# Designing a minibinder against an archaeal DUF4258 protein

The target is a DUF4258 domain-containing protein from Archaea. Its site spans strands and loops bearing hydrophobic, polar and charged side chains.

Target sequence: MEFVNKFNRNIRLTNERWKHITDTHPELQNLLNELGGALKEPEIVKNSVNNEDVVLFYRFYEHIYKGKYMCVVVKLNDELIITAYITDRIKRGEVVWKKN

Starting binder, 83 residues: GIKELVERVAQRLKNSSKSRADEDKFLQEDEELVKELEAAAGKSSKKIRRKLRRLRRLRKSGSNPSIALYAMLAIAQALLQQQ

Folding the sequences together gives this model.
């Protein structure tokens, strides 16, 4: 699978990565559209503090547990989704881009 | 203004390629963007100067060219937030 992100880059989601995500975070099994939406129309994009090759795309969804963020974690060198999860917190880190 | 600079960097990222050979065609344009970021930063905080040094290092590396463009976007965004 591929998703176009906010910056018009094609980001890959392999079957192996999707299986890992759904095994680790079973609640994402039915949230693939929301995962794609967080890449395409994020509210904030941040670098990981530990790895400049890793960027996190956040989007808030009111219907997810009465309001939580989808976080999609991308490895830039491979343009690959390495994980995703639901969270109520945006991690600390360098802001790469923020919706106005 | 700084907002337009954010948009120009974002557009450059949208047009980028993974291929170093393809990206070499943009070396001068990208250098001009870096110089605009440096000028907009002026004698800004140590954080911004540190980010600019990291950007210069990333541009010299053989890594994915888009990593440097994401770093440019982060600097432009940081400058926008200071206004």
């Amino acid at each position: 699978m591929e998703f176009v992100n906010k910056f018009n880059r094609n980001i890959r989601l392999t079957n192996e990565r999707w299986k890992h995500i759904t095994d680790t975070h079973p609640e994402l099994q039915n949230l693939l559209n929301e995962l794609g939406g967080a890449l395409k129309e994020p509210e904030i994009v941040k670098n990981s503090v530990n790895n400049e090759d890793v960027v996190l795309f956040y989007r808030f969804y009111e219907h997810i547990y009465k309001g939580k963020y989808m976080c999609v974690v991308v490895k830039l060198n491979d343009e690959l989704i390495i994980t995703a999860y639901i969270t109520d917190r945006i991690k600390r880190g360098e802001v790469v881009w923020k919706k106005n | 203004g700084i907002k337009e600079l954010v948009e120009r960097v974002a557009q450059r990222l949208k047009n980028s390629s993974k291929s170093r050979a393809d990206e070499d065609k943009f070396l001068q344009e990208d250098e001009e963007l870096v110089k605009e970021l440096e000028a907009a930063a002026g004698k800004s905080s140590k954080k911004i100067r540190r980010k600019l040094r990291r950007l210069r290092r990333l541009r010299k590396s053989g890594s994915n060219p888009s990593i440097a463009l994401y770093a440019m976007l982060a600097i432009a965004q940081a400058l926008l937030q200071q206004q």

All structures here are predicted, and every binding outcome is computed from them rather than measured. Each round mutates the parent sequence, meaning the best design so far. Residues belong to the binder unless identified as the target's.

## Round 1: E7D

Glu7, in helix 1, has no lasting contact with the target. With E7D, the binder is predicted to bind about as well as before. Asp7 makes no contact either, which probably explains the indifference. The parent sequence keeps Glu7.

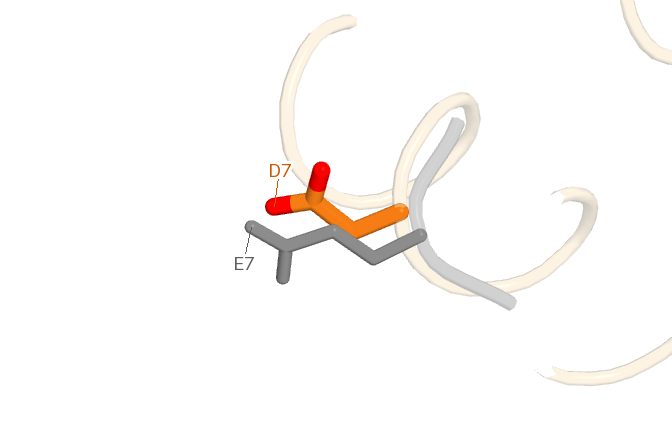
E7D, with the old side chain gray and the new one orange; target residues, blue elsewhere, are too distant to appear. Throughout, dashed lines are the polar contacts of just the one model drawn; some don't hold up in repeat predictions, and the text doesn't count them.

## Round 2: Q77N

Gln77, in helix 4, lies against target Val96, Trp97 and Lys98 and hydrogen-bonds to that lysine's backbone. The predicted effect of Q77N is a reduction in binding. Asn77 only bonds to the backbone of target Val96, suggesting that the shorter amide lacks reach. Gln77 stays.

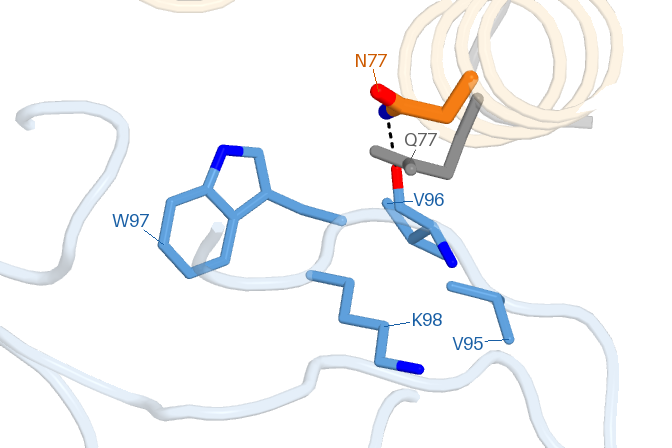
Q77N beside target Val96, Trp97 and Lys98.

## Round 3: K18D+S63D+Y70F

In the loops, Lys18 forms a salt bridge with target Glu79, and Ser63 grazes target Asn77. Tyr70, in helix 4, hydrogen-bonds to target Asn5 and rests on target Phe7 and Leu76. Relative to the parent sequence, predicted binding deteriorates sharply.

Asp18 pairs with target Arg9 but sits near the like-charged target Glu79, while Asp63 is disengaged. Phe70 gains hydrophobic contacts but loses the hydrogen bond. Repulsion and the missing hydroxyl may both contribute, and the set is dropped.

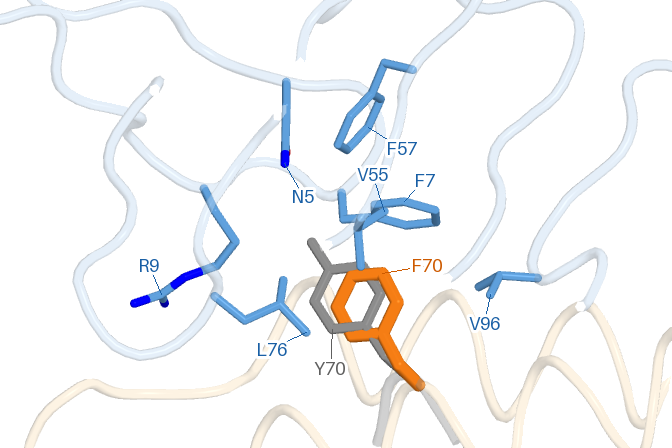
Y70F among target Asn5, Phe7, Val55, Leu76 and Val96.

## Round 4: K14N+S16W+Y70W

Lys14, in helix 1, touches target Phe7 and Asn8. Loop residue Ser16 hydrogen-bonds to target Arg9, and Tyr70 to target Asn5. With these mutations, the binder ends up with far weaker predicted binding.

The pose shifts: Asn14 bonds to target Arg9, Trp70 bonds to target Glu79, and Trp16 finds no stable partner. The bulky indoles may not fit the original arrangement. Nothing is kept.

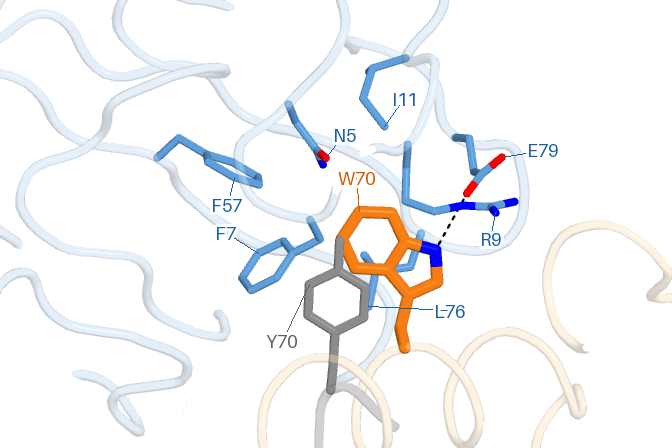
Y70W near target Asn5, Phe7, Arg9, Leu76 and Glu79.

## Round 5: A74S

Ala74, in helix 4, sits against target Glu94 and Val96. The modelled effect of A74S is weaker binding. Ser74 still touches target Val96 and bonds to the backbone of target Val95, but that bond may not repay the cost of stripping water from a hydroxyl. Ala74 stays.

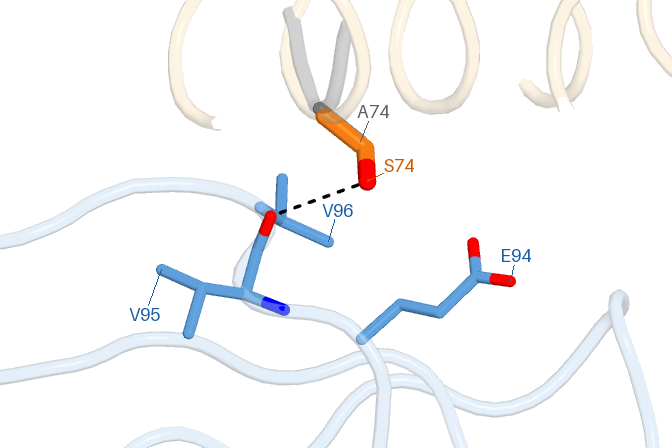
A74S beside target Glu94, Val95 and Val96.

## Round 6: A10K+L13F+I67T

In helix 1, Ala10 brushes target Phe7 and Leu13 leans on it. Ile67, in helix 4, meets target Leu76. Against the parent sequence, computed binding falls steeply.

Lys10 has no steady partner, Phe13 adds contact with target Arg9, and Thr67 hydrogen-bonds to target Asp53. Lys14 loses its packing, so helix 1 may sit less well, though no mutation can be singled out. The set is discarded.

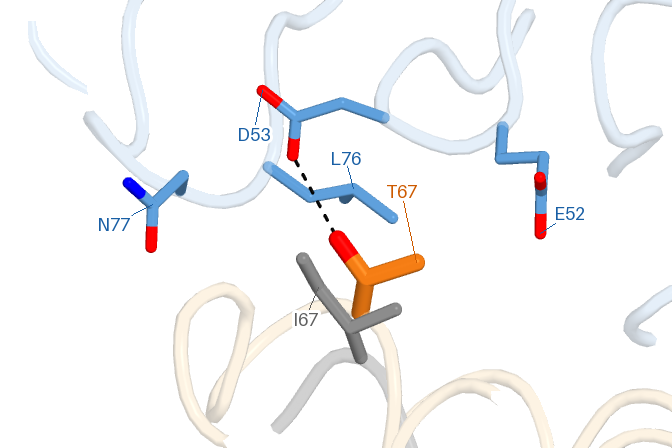
I67T among target Glu52, Asp53, Leu76 and Asn77.

## Round 7: Q77Y

Gln77 runs along target Val96 to Lys98. With Q77Y, the binder is expected to bind worse. Tyr77 touches target Val95 and Lys98 without the backbone hydrogen bond, so a rigid ring seems a poor substitute for the flexible amide. Gln77 remains.

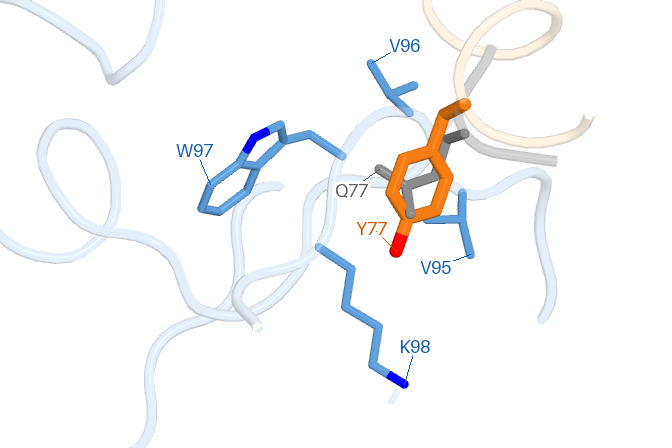
Q77Y beside target Val95, Val96, Trp97 and Lys98.

## Round 8: R54H+L58Y+L73I

In helix 3, Arg54 forms salt bridges with target Glu52 and Glu94, and Leu58 skims the former. Leu73, in helix 4, nestles against target Phe7, Val96 and Trp97. The predicted effect is a large reduction in binding.

His54 loses the salt bridges and Ile73 loses target Trp97, although Tyr58 hydrogen-bonds to target Glu52. Histidine's mostly neutral ring and isoleucine's different branching are both plausible causes. The parent sequence stands.

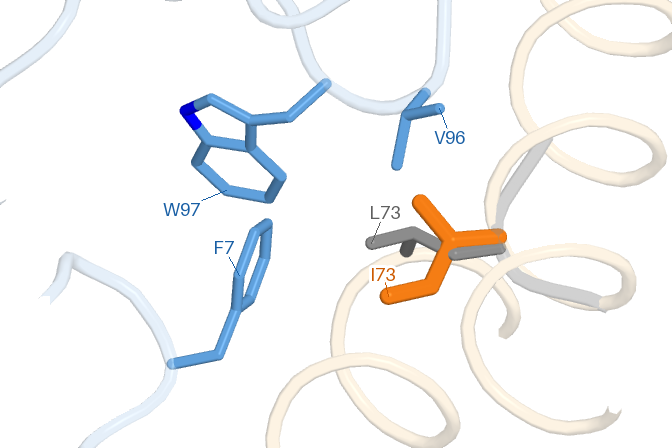
L73I against target Phe7, Val96 and Trp97.

## Round 9: Y70R+A74D+Q77M

Tyr70, Ala74 and Gln77 line one face of helix 4, together covering target Phe7, Leu76 and Val96. Predicted binding deteriorates greatly, and the variant is dropped. It cannot be placed reliably on the target, so its contacts are unknown. Charges facing hydrophobic surface are a possible cause.

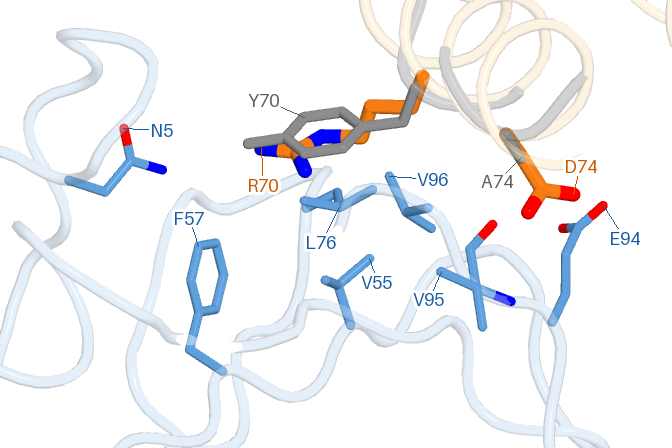
Y70R and A74D laid onto the parent's pose, near target Asn5, Leu76, Glu94 and Val96.

## Round 10: K14S

Lys14 lies against target Phe7 and Asn8. With K14S, the binder ends up with better predicted binding. Ser14 hydrogen-bonds to target Asn8, and a short polar group probably costs less to hold still than a long lysine. This becomes the parent sequence.

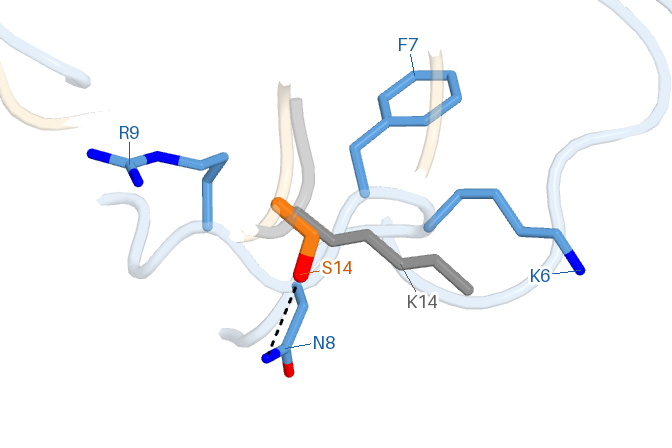
K14S beside target Phe7, Asn8 and Arg9.

## Round 11: Q77E

Gln77 hydrogen-bonds to the backbone of target Lys98. The computed effect of Q77E is a reduction in binding. Glu77 still touches target Val96 and Trp97 but loses that bond, perhaps because a carboxylate cannot donate one. Gln77 is retained.

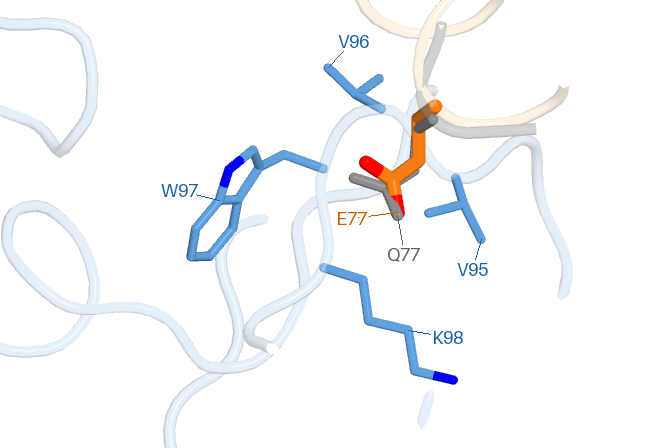
Q77E beside target Val96, Trp97 and Lys98.

## Round 12: L13F+R54E+L73A

Leu13 and Leu73 both touch target Phe7, while Arg54 pairs with target Glu52 and Glu94. Relative to the parent sequence, modelled binding drops sharply.

Phe13 adds contact with target Arg9, but Glu54 brings negative charge near target Glu52, and Ala73 scarcely reaches target Val96. Repulsion and lost packing likely combine. None is carried forward.

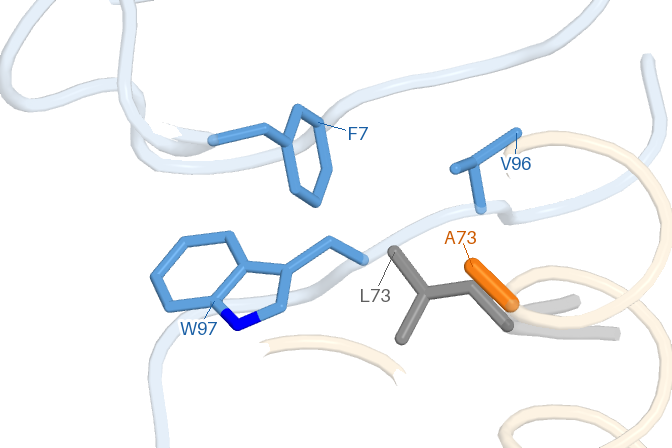
L73A facing target Phe7, Val96 and Trp97.

## Round 13: A10E+K51R+S66I

Ala10 grazes target Phe7, Lys51 in helix 3 forms a salt bridge with target Glu94, and Ser66 in helix 4 brushes target Leu76. With these mutations, the binder is predicted to bind better.

Glu10 now rests on target Phe7, Arg51 adds packing to the salt bridge, and Ile66 only skims target Arg9 and Glu79. Tyr70 gains target Val55, while Lys18 loses its salt bridge. Broader packing may explain the gain, but the credit cannot be divided. All three enter the parent sequence.

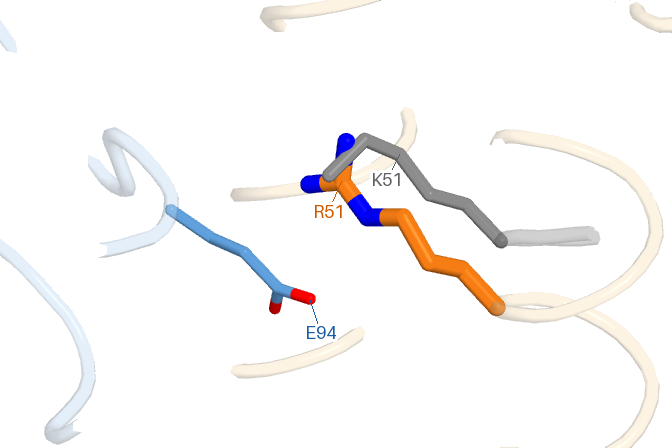
K51R beside target Glu94.

## Round 14: N64Q+Y70M+Q77L

Loop residue Asn64 bonds to the backbone of target Asn77. Tyr70 engages target Asn5, Phe7, Val55 and Leu76, and Gln77 now touches only target Val96. The predicted effect is a large loss of binding, and the set is dropped. No dependable pose emerges, so blaming the lost ring or polar groups is conjecture.

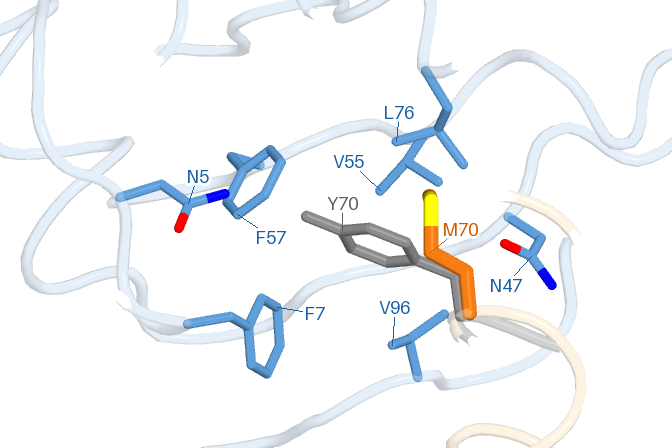
Y70M with target Asn5, Phe7, Val55 and Leu76.

## Round 15: L27S+K47S+I48V

Leu27 in helix 2 and Lys47 and Ile48 in helix 3 make no sustained target contact. Against the parent sequence, predicted binding deteriorates.

The replacements make none either, so direct contacts do not explain this. Elsewhere, Glu10 bonds to target Trp97, but Arg54 loses target Glu94 and Asn64 loses target Asn77. Smaller side chains might disturb the binder's own packing. The parent sequence stands.

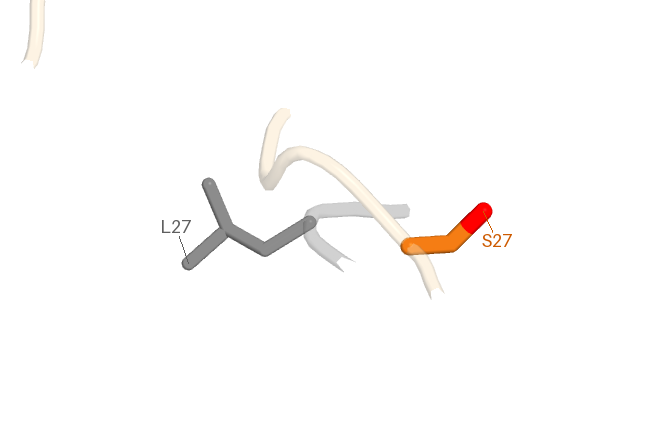
L27S, with no target residue near enough to show.

## Round 16: L13A+R54K+L73F

Leu13 touches target Phe7 and Arg9, Arg54 bridges target Glu52 and Glu94, and Leu73 meets target Phe7 and Val96. The mutated binder ends up with much weaker predicted binding.

Ala13 keeps only a backbone bond to target Arg9. Lys54 holds target Glu94 but trades target Glu52 for target Asn47, and Phe73 loses target Val96. Thinner hydrophobic cover and altered charge pairing may both matter. The set is discarded.

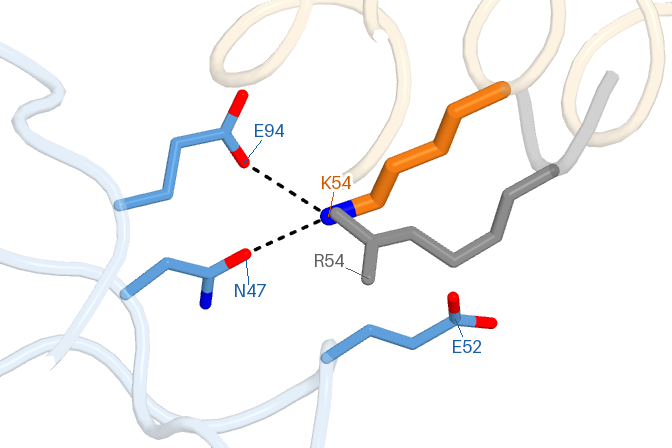
R54K among target Asn47, Glu52 and Glu94.

## The final design: A10E+K14S+K51R+S66I

The best design comes from round 13. It is predicted to bind far better than the start, with a confidently modelled interface.

Final sequence: GIKELVERVEQRLSNSSKSRADEDKFLQEDEELVKELEAAAGKSSKKIRRRLRRLRRLRKSGSNPIIALYAMLAIAQALLQQQ

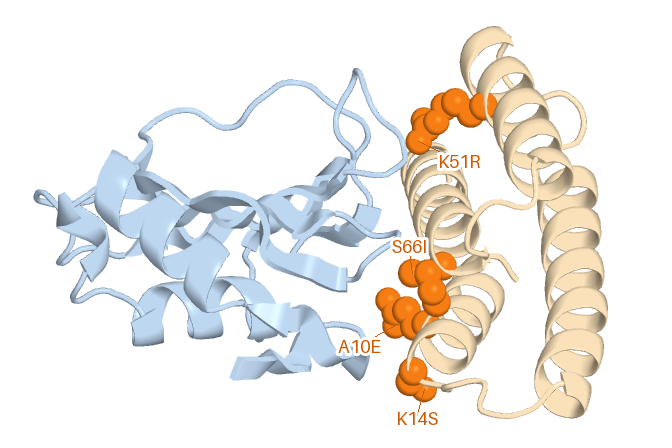
The final complex, with the target pale blue, the binder pale orange and mutated side chains as orange spheres.

## What this target wants

The predictions favor a hydrophobic centre, with Leu13, Ile67, Tyr70, Leu73 and Ala74 covering target Phe7, Val55, Leu76 and Val96, and Tyr70 also bonding to target Asn5. Beside it, they favor arginines at 51 and 54 facing the acidic patch of target Glu52 and Glu94. These preferences, like those for Glu10 and Ile66, rest mostly on combined mutations.

Single mutations give firmer evidence: serine beats lysine at 14, alanine beats serine at 74, and glutamine beats asparagine, tyrosine and glutamate at 77. The predictions argue against placing acids near the target's glutamates, shrinking or charging the hydrophobic centre, and assuming that residues outside the interface can change freely.